Nanobody variants against a Halobacteriovorax DUF4423 domain-containing protein

Target sequence: MDLLIEQRYVLEAISKGAKTLDKILESTGLDNSMINNIIPELLINNLIQYKNKEYSIDLSNTSLWKNEVNKKENIKQEIRDLLCSSVDLMHKEKALHLRKVYLSELEEKLLNIELARVEKLINDIYENKKEVDNVKNMKVVYWGYSNYRDMISLKGA

Starting nanobody (VHH), numbered sequentially along the chain: QVQLVESGGGLVQPGGSLRLSCAASGFKFKKYAINWVRQPPGKGLEWVSDIDNKGEITTYADSVEGRFTIIRDNDKKMVYLQMTSLKTEDTAVYYCARGGFDFLAYINPGNLRYEGQGTQVTVSS

A model of the two together, with the target as the first chain:
């Protein structure tokens, strides 16, 4: 099963404790029509279950789950969707910055030190978090750099 | 300093068993899911198994399901991979890696910069 980004978002909400339709709607902000199409699909594929008037992740299928979310093509699709959305949100959010720069060996080392500090900050925030928060407050943070020639080569010669 | 140090590899015959260990230090181990990944000779990294931060949810690649068991000990900051019914196809360098921050987080084998040198498992007659 190829997971659509909205289906993944609903699963994330359920995994964080959104156990009723009202809570799923509130947490995701998706319209009722979309949720009513997503939930049956997730149930039919045994990714979620409905017991005692509550939705939950179907743990009997956890291995199938992890295999699907870690498929390279599914990761690529989600990254494409999120980064395209980030461009569309520039006027409302912090801007996406894409720059092509020449880096010396020393400058590259300096950049890597700063990127490591960003990663440490994110990990420290995660490690010190005491309460589970709602998916509506989740932020997407992205950073990194690549050799431009290598990226072009992967598009085929 | 974040470290994940693998040990317990070796040479075994097909059908044999091994138990790999992963010792963690330098981070809040109890907060993270832990993954095993492997790199067969001349091939890229492939995901093997993960275990959530509480040790309640375990998952396995199809190729190892029913033969491998992932276990964690949060008090000792250790993760283990119990391997049984080993096949020649299981020959690889095995690495442990920190997982993402939630249930659906990606595993990215390219983020192994915080792991040790891995541990070699060789399955041959």
């Amino acid at each position: 099963m190829d997971l659509l980004i909205e289906q993944r978002y609903v699963l994330e909400a359920i995994s964080k404790g959104a156990k009723t339709l009202d809570k799923i709607l509130e947490s995701t902000g998706l319209d009722n029509s979309m949720i009513n199409n997503i939930i049956p699909e997730l149930l039919i594929n045994n990714l979620i279950q409905y017991k005692n008037k509550e939705y939950s992740i179907d743990l009997s299928n956890t291995s199938l789950w992890k295999n699907e979310v870690n498929k390279k093509e599914n990761i690529k699709q989600e990254i494409r969707d999120l980064l395209c959305s980030s461009v569309d949100l520039m006027h409302k959010e912090k801007a996406l910055h894409l720059r092509k720069v020449y880096l010396s060996e020393l400058e590259e080392k300096l950049l890597n030190i700063e990127l490591a500090r960003v990663e440490k900050l994110i990990n420290d925030i995660y490690e010190n978090k005491k309460e589970v928060d709602n998916v509506k407050n989740m932020k997407v943070v992205y950073w990194g750099y690549s050799n431009y020639r290598d990226m072009i080569s992967l598009k085929g010669a | 300093q974040v470290q994940l140090v693998e040990s317990g590899g070796g040479l075994v015959q097909p059908g044999g068993s091994l138990r790999l260990s992963c010792a963690a230090s330098g981070f809040k181990f109890k907060k993270y899911a832990i993954n095993w990944v492997r790199q067969p000779p001349g091939k890229g990294l492939e995901w093997v198994s993960d275990i959530d931060n509480k040790g309640e949810i375990t998952t396995y690649a199809d190729s190892v399901e029913g033969r491998f068991t992932i276990i964690r000990d949060n008090d000792k900051k250790m993760v283990y991979l119990q391997m049984t019914s080993l096949k020649t196809e299981d020959t690889a360098v095995y690495y442990c890696a920190r997982g993402g921050f939630d249930f659906l987080a990606y595993i990215n084998p390219g983020n192994l910069r915080y792991e040790g040198q891995g541990t070699q498992v060789t399955v041959s007659s």

All structures and outcomes below were predicted by a structural model and, however plausible, have not been checked by measurement.

(1) The variant carrying Y32R and L104N was predicted to be a far weaker binder than the starting baseline. Binder Y32 had rested against target Y126 and hydrogen-bonded to E127, while binder L104 had lain against target L11, E12 and W65. The variant could not be placed reliably. Making both side chains more polar probably spoiled their packing, though neither swap was isolated.

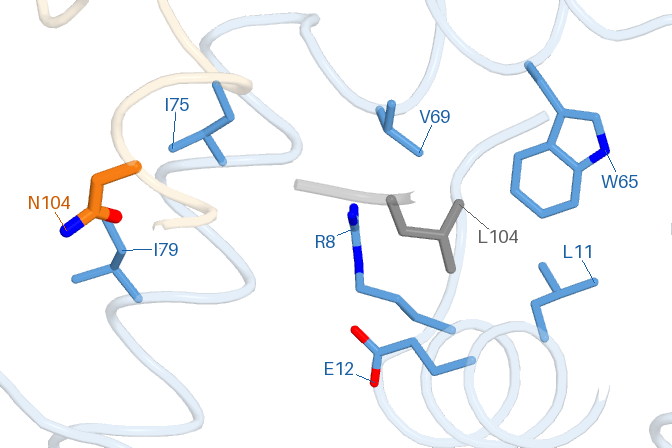
L104N laid onto the baseline pose near target L11, E12 and W65, with the old side chain gray, the new one orange and target residues blue. The close-ups each come from a single predicted structure, whose polar contacts are dashed; some don't hold up in repeat predictions, and the text doesn't count them.

(2) For predicted binding, G100Y was harmful. Binder G100 had made no lasting contact. The tyrosine reached target N123, but its neighbor, binder F101, lost its packing against target I122, N123 and Y126. The added ring seemed to displace more than it supplied.

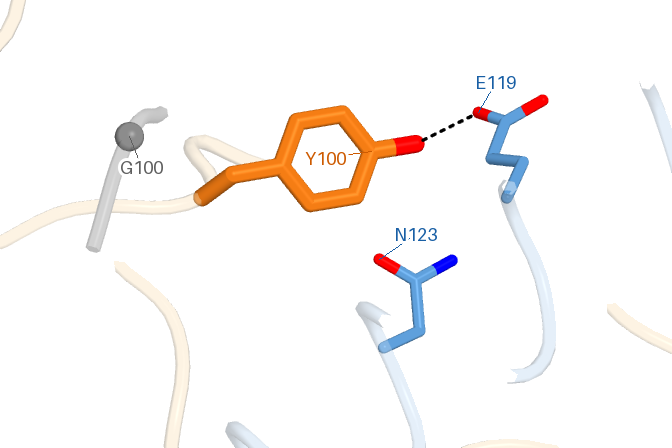
G100Y with target E119 and N123.

(3) With Y32W in place, the binder appeared in the model to outbind the baseline. Tryptophan kept the packing against target Y126 and E127 and the hydrogen bond to E127, and also reached N123, probably because its ring system is broader. A close approach between two acids, binder D102 and target E12, also disappeared. Y32W was carried forward.

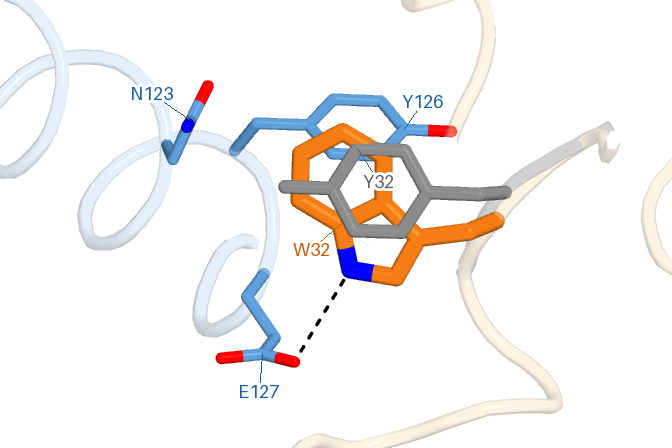
Y32W with target N123, Y126 and E127.

(4) The F27H variant showed sharply reduced binding in the prediction. Binder F27 had only grazed target E127, yet with histidine no dependable bound arrangement emerged. The contacts did not explain this; the phenylalanine may have supported the nanobody's first binding loop from within.

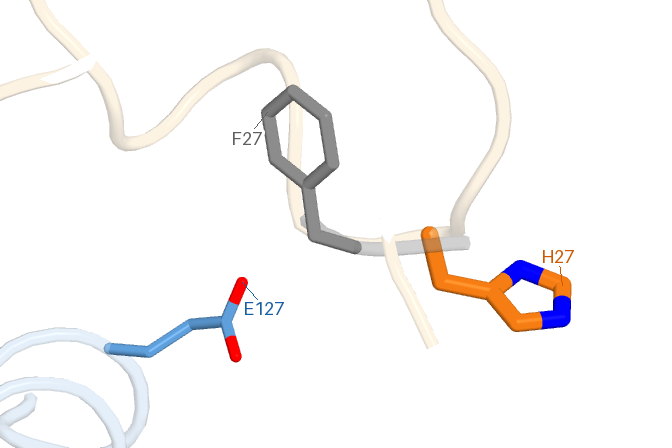
F27H laid onto the baseline pose beside target E127.

(5) Adding G100Y to the baseline that now carried W32 resulted in a predicted improvement in binding. Where glycine had merely brushed target Y126, tyrosine packed against I122 and Y126 and hydrogen-bonded to N123. This apparently outweighed binder F101 losing its packing on target Y126, and binder D102 again approaching target E12. The same swap had hurt in variant 2, so W32 may have helped seat the ring. G100Y was kept.

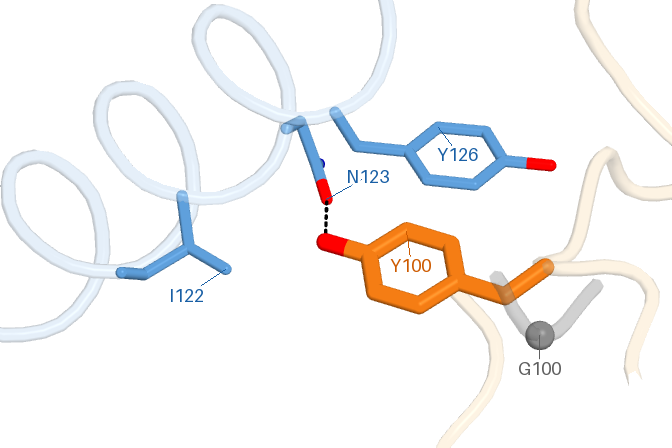
G100Y with target I122, N123 and Y126.

(6) The variant carrying F101S and F103L was predicted to be a far stronger binder than the baseline. Serine kept the backbone hydrogen bond to target Y126, and leucine met the same target I57, L59 and W65 as phenylalanine had. Binder D102 no longer crowded the like-charged target E12, although binder Y100 lost contact with target I122. Smaller side chains may have let the loop settle, but neither swap could be credited alone. Both entered the baseline.

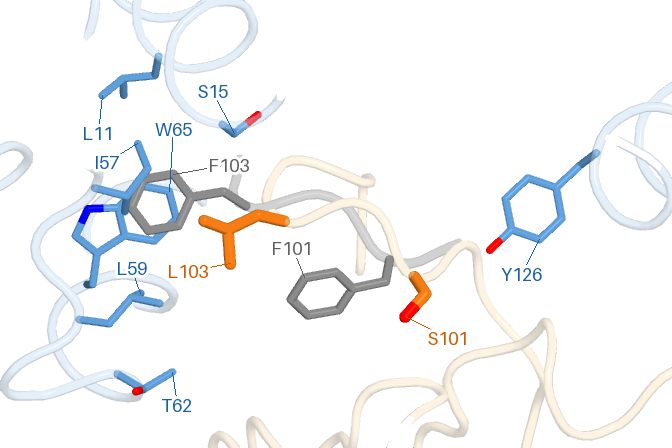
F101S and F103L with target residues including I57, L59, W65 and Y126.

(7) For binding to the target, D50G was computed to be harmful. Glycine removed the salt bridge to target K66, and binder E65 lost its hydrogen bond to target S63. New contacts from binder Y106, I107 and N108 did not make up the difference, suggesting that the charge pair mattered. D50 stayed.

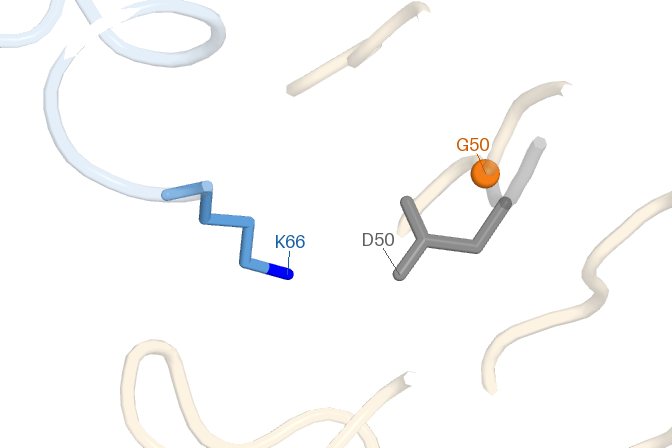
D50G with target K66.

(8) With R113K in place, the modelled binder appeared to roughly match the baseline. Arginine had lain against target E119 and formed a salt bridge with it, whereas lysine scarcely reached it. Either the bridge contributed little or a nearby positive charge was enough. R113 was retained.

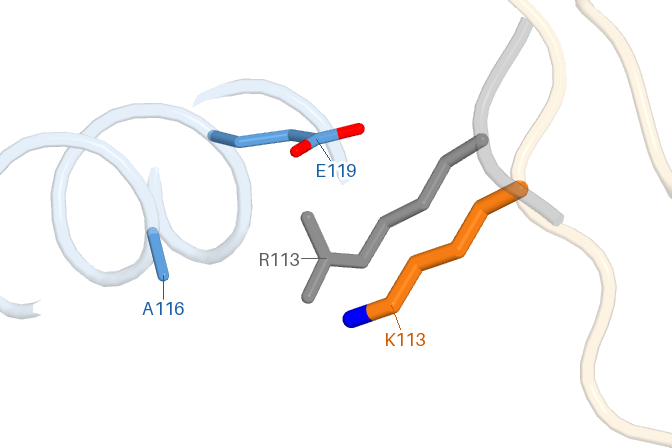
R113K with target A116 and E119.

(9) The F27M variant showed essentially unchanged predicted binding. Methionine, like phenylalanine, only skimmed target E127, and the salt bridge from binder R98 to that residue was lost without evident cost. Set beside F27H, this suggested that the position needed hydrophobic bulk more than a ring. The swap was not adopted.

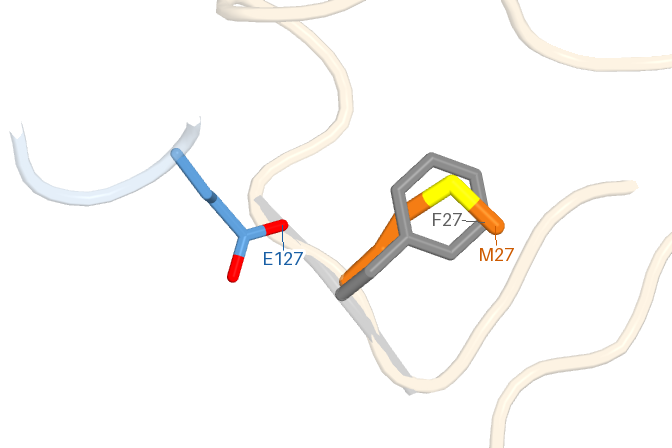
F27M with target E127.

(10) Giving the binder L104I resulted in a predicted loss of binding strength. Leucine had touched target R8, L11, E12, W65 and V69, and isoleucine kept all but V69. The two are similarly hydrophobic, so branching closer to the backbone probably suited this pocket less well.

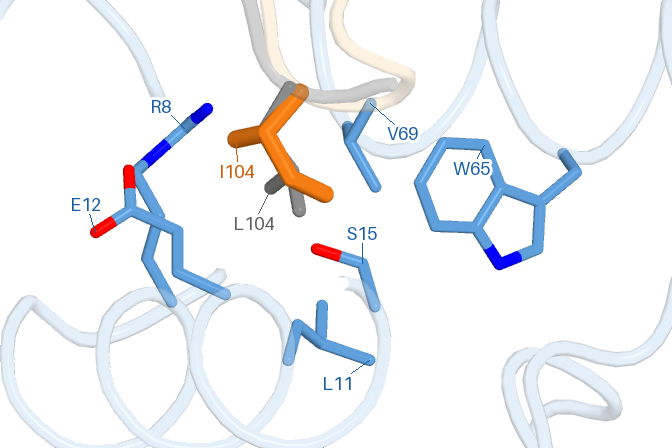
L104I with target R8, L11, E12, S15, W65 and V69.

(11) The variant carrying L104W and R113N was modelled as a weaker binder than the baseline. Tryptophan gave up target R8 but reached target I57 and hydrogen-bonded to S15. Asparagine replaced the salt bridge and packing at target E119 with a hydrogen bond. Binder I107 also gained contacts with target K66 and N70. The added bulk, the lost charge or both could have outweighed these gains.

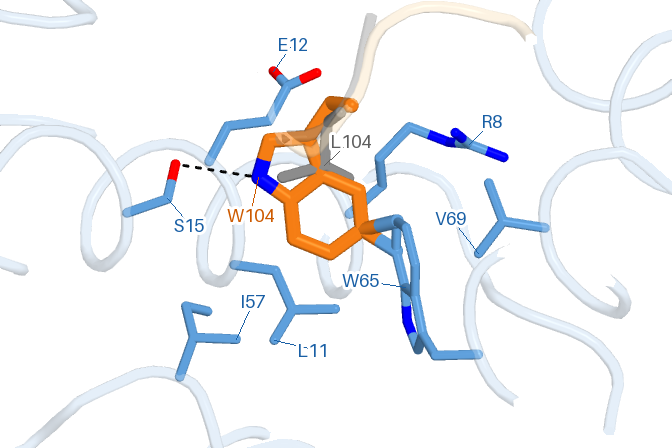
L104W with target residues including L11, E12, S15, I57 and W65.

(12) For predicted binding, W32Y together with S101G was very harmful. Tyrosine no longer reached target N123, while glycine preserved the backbone hydrogen bond to target Y126. Target E127 lost its bond to the backbone of binder K28 and its salt bridge with binder R98. Variant 3 suggested a cost for removing tryptophan, and glycine may have loosened its loop, but their shares were not separated.

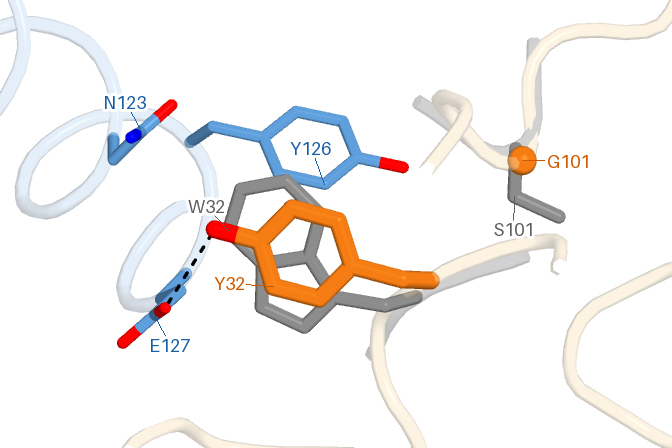
W32Y and S101G with target N123, Y126 and E127.

(13) With L104W alone in place, the binder was expected to underperform the baseline. Of leucine's target partners, tryptophan held only E12 and W65. Binder I107 gained a backbone hydrogen bond to target N70, but binder Y60 and E65 lost their hydrogen bonds around target S63 and N67. The large ring probably shifted the binder's seating, so L104 stayed.

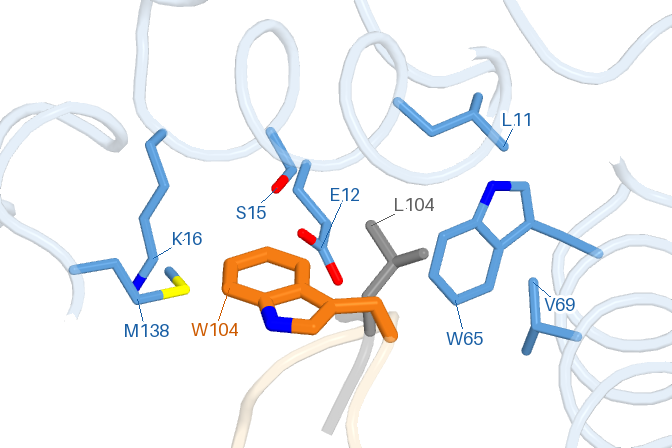
L104W with target residues including L11, E12, K16, W65 and V69.

(14) The variant carrying F27R and L103I showed greatly reduced binding in the model. Arginine found no stable target partner, and isoleucine kept target I57 and W65 while trading L59 for T62. Binder I57 and T59 came away from target T62, and binder K28 lost its backbone bond to target E127. A charge at position 27 or altered branching at 103 could each have disturbed the fit.

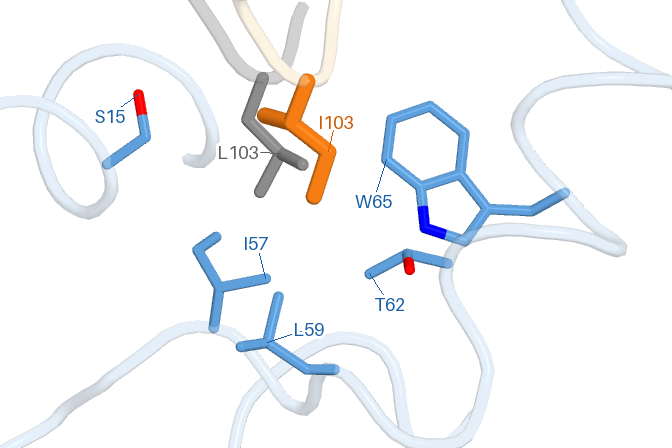
L103I with target S15, I57, L59, T62 and W65.

(15) Giving the binder K28G resulted in no appreciable change in predicted binding. Glycine lost the lysine's packing against target E127 and its hydrogen bond to N128, but kept the backbone bond to E127, while binder K31 gained packing against target Y126. The side chain at 28 therefore seemed dispensable, and the baseline was left as it stood.

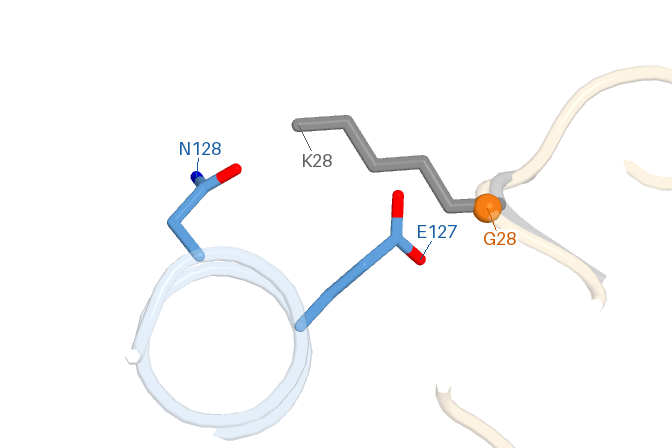
K28G with target E127 and N128.

The best design was variant 6, which carried Y32W, G100Y, F101S and F103L. Its interface was modelled with confidence, and it was predicted to bind far better than the start.

Final sequence: QVQLVESGGGLVQPGGSLRLSCAASGFKFKKWAINWVRQPPGKGLEWVSDIDNKGEITTYADSVEGRFTIIRDNDKKMVYLQMTSLKTEDTAVYYCARGYSDLLAYINPGNLRYEGQGTQVTVSS

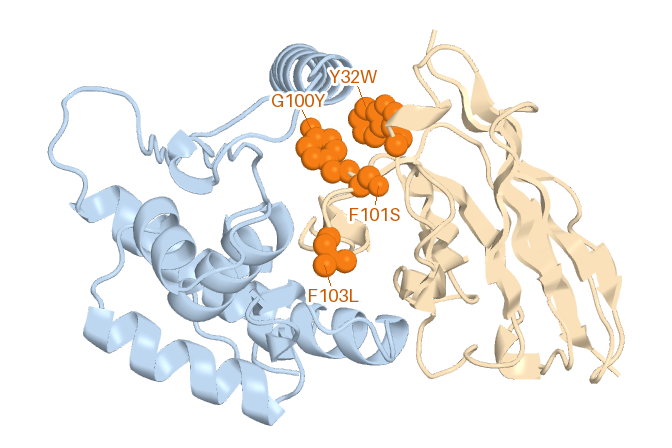
The final complex, with the target pale blue, the binder pale orange and the side chains that differ from the start as orange spheres.

The predictions favored a binder that held two patches on this target. Around target N123, Y126 and E127, they favored aromatic side chains able to hydrogen-bond: binder W32, and Y100 once W32 was present. On the more hydrophobic patch around target W65, they favored leucine at binder 104, and leucine at 103 paired with serine at 101. An acid at binder 50, facing target K66, supported the interface. Binder 27 did best with phenylalanine or methionine despite little direct contact, while K28G and R113K were tolerated.

The predictions argued against isoleucine or tryptophan at binder 104, histidine at 27 and glycine at 50. Arginine at 27 or 32, asparagine at 104 or 113, glycine at 101 and isoleucine at 103 were also suspect, though tested only in double swaps. Overall, added bulk was favored where it fitted alongside its neighbors, and reaching more of the target was not enough by itself.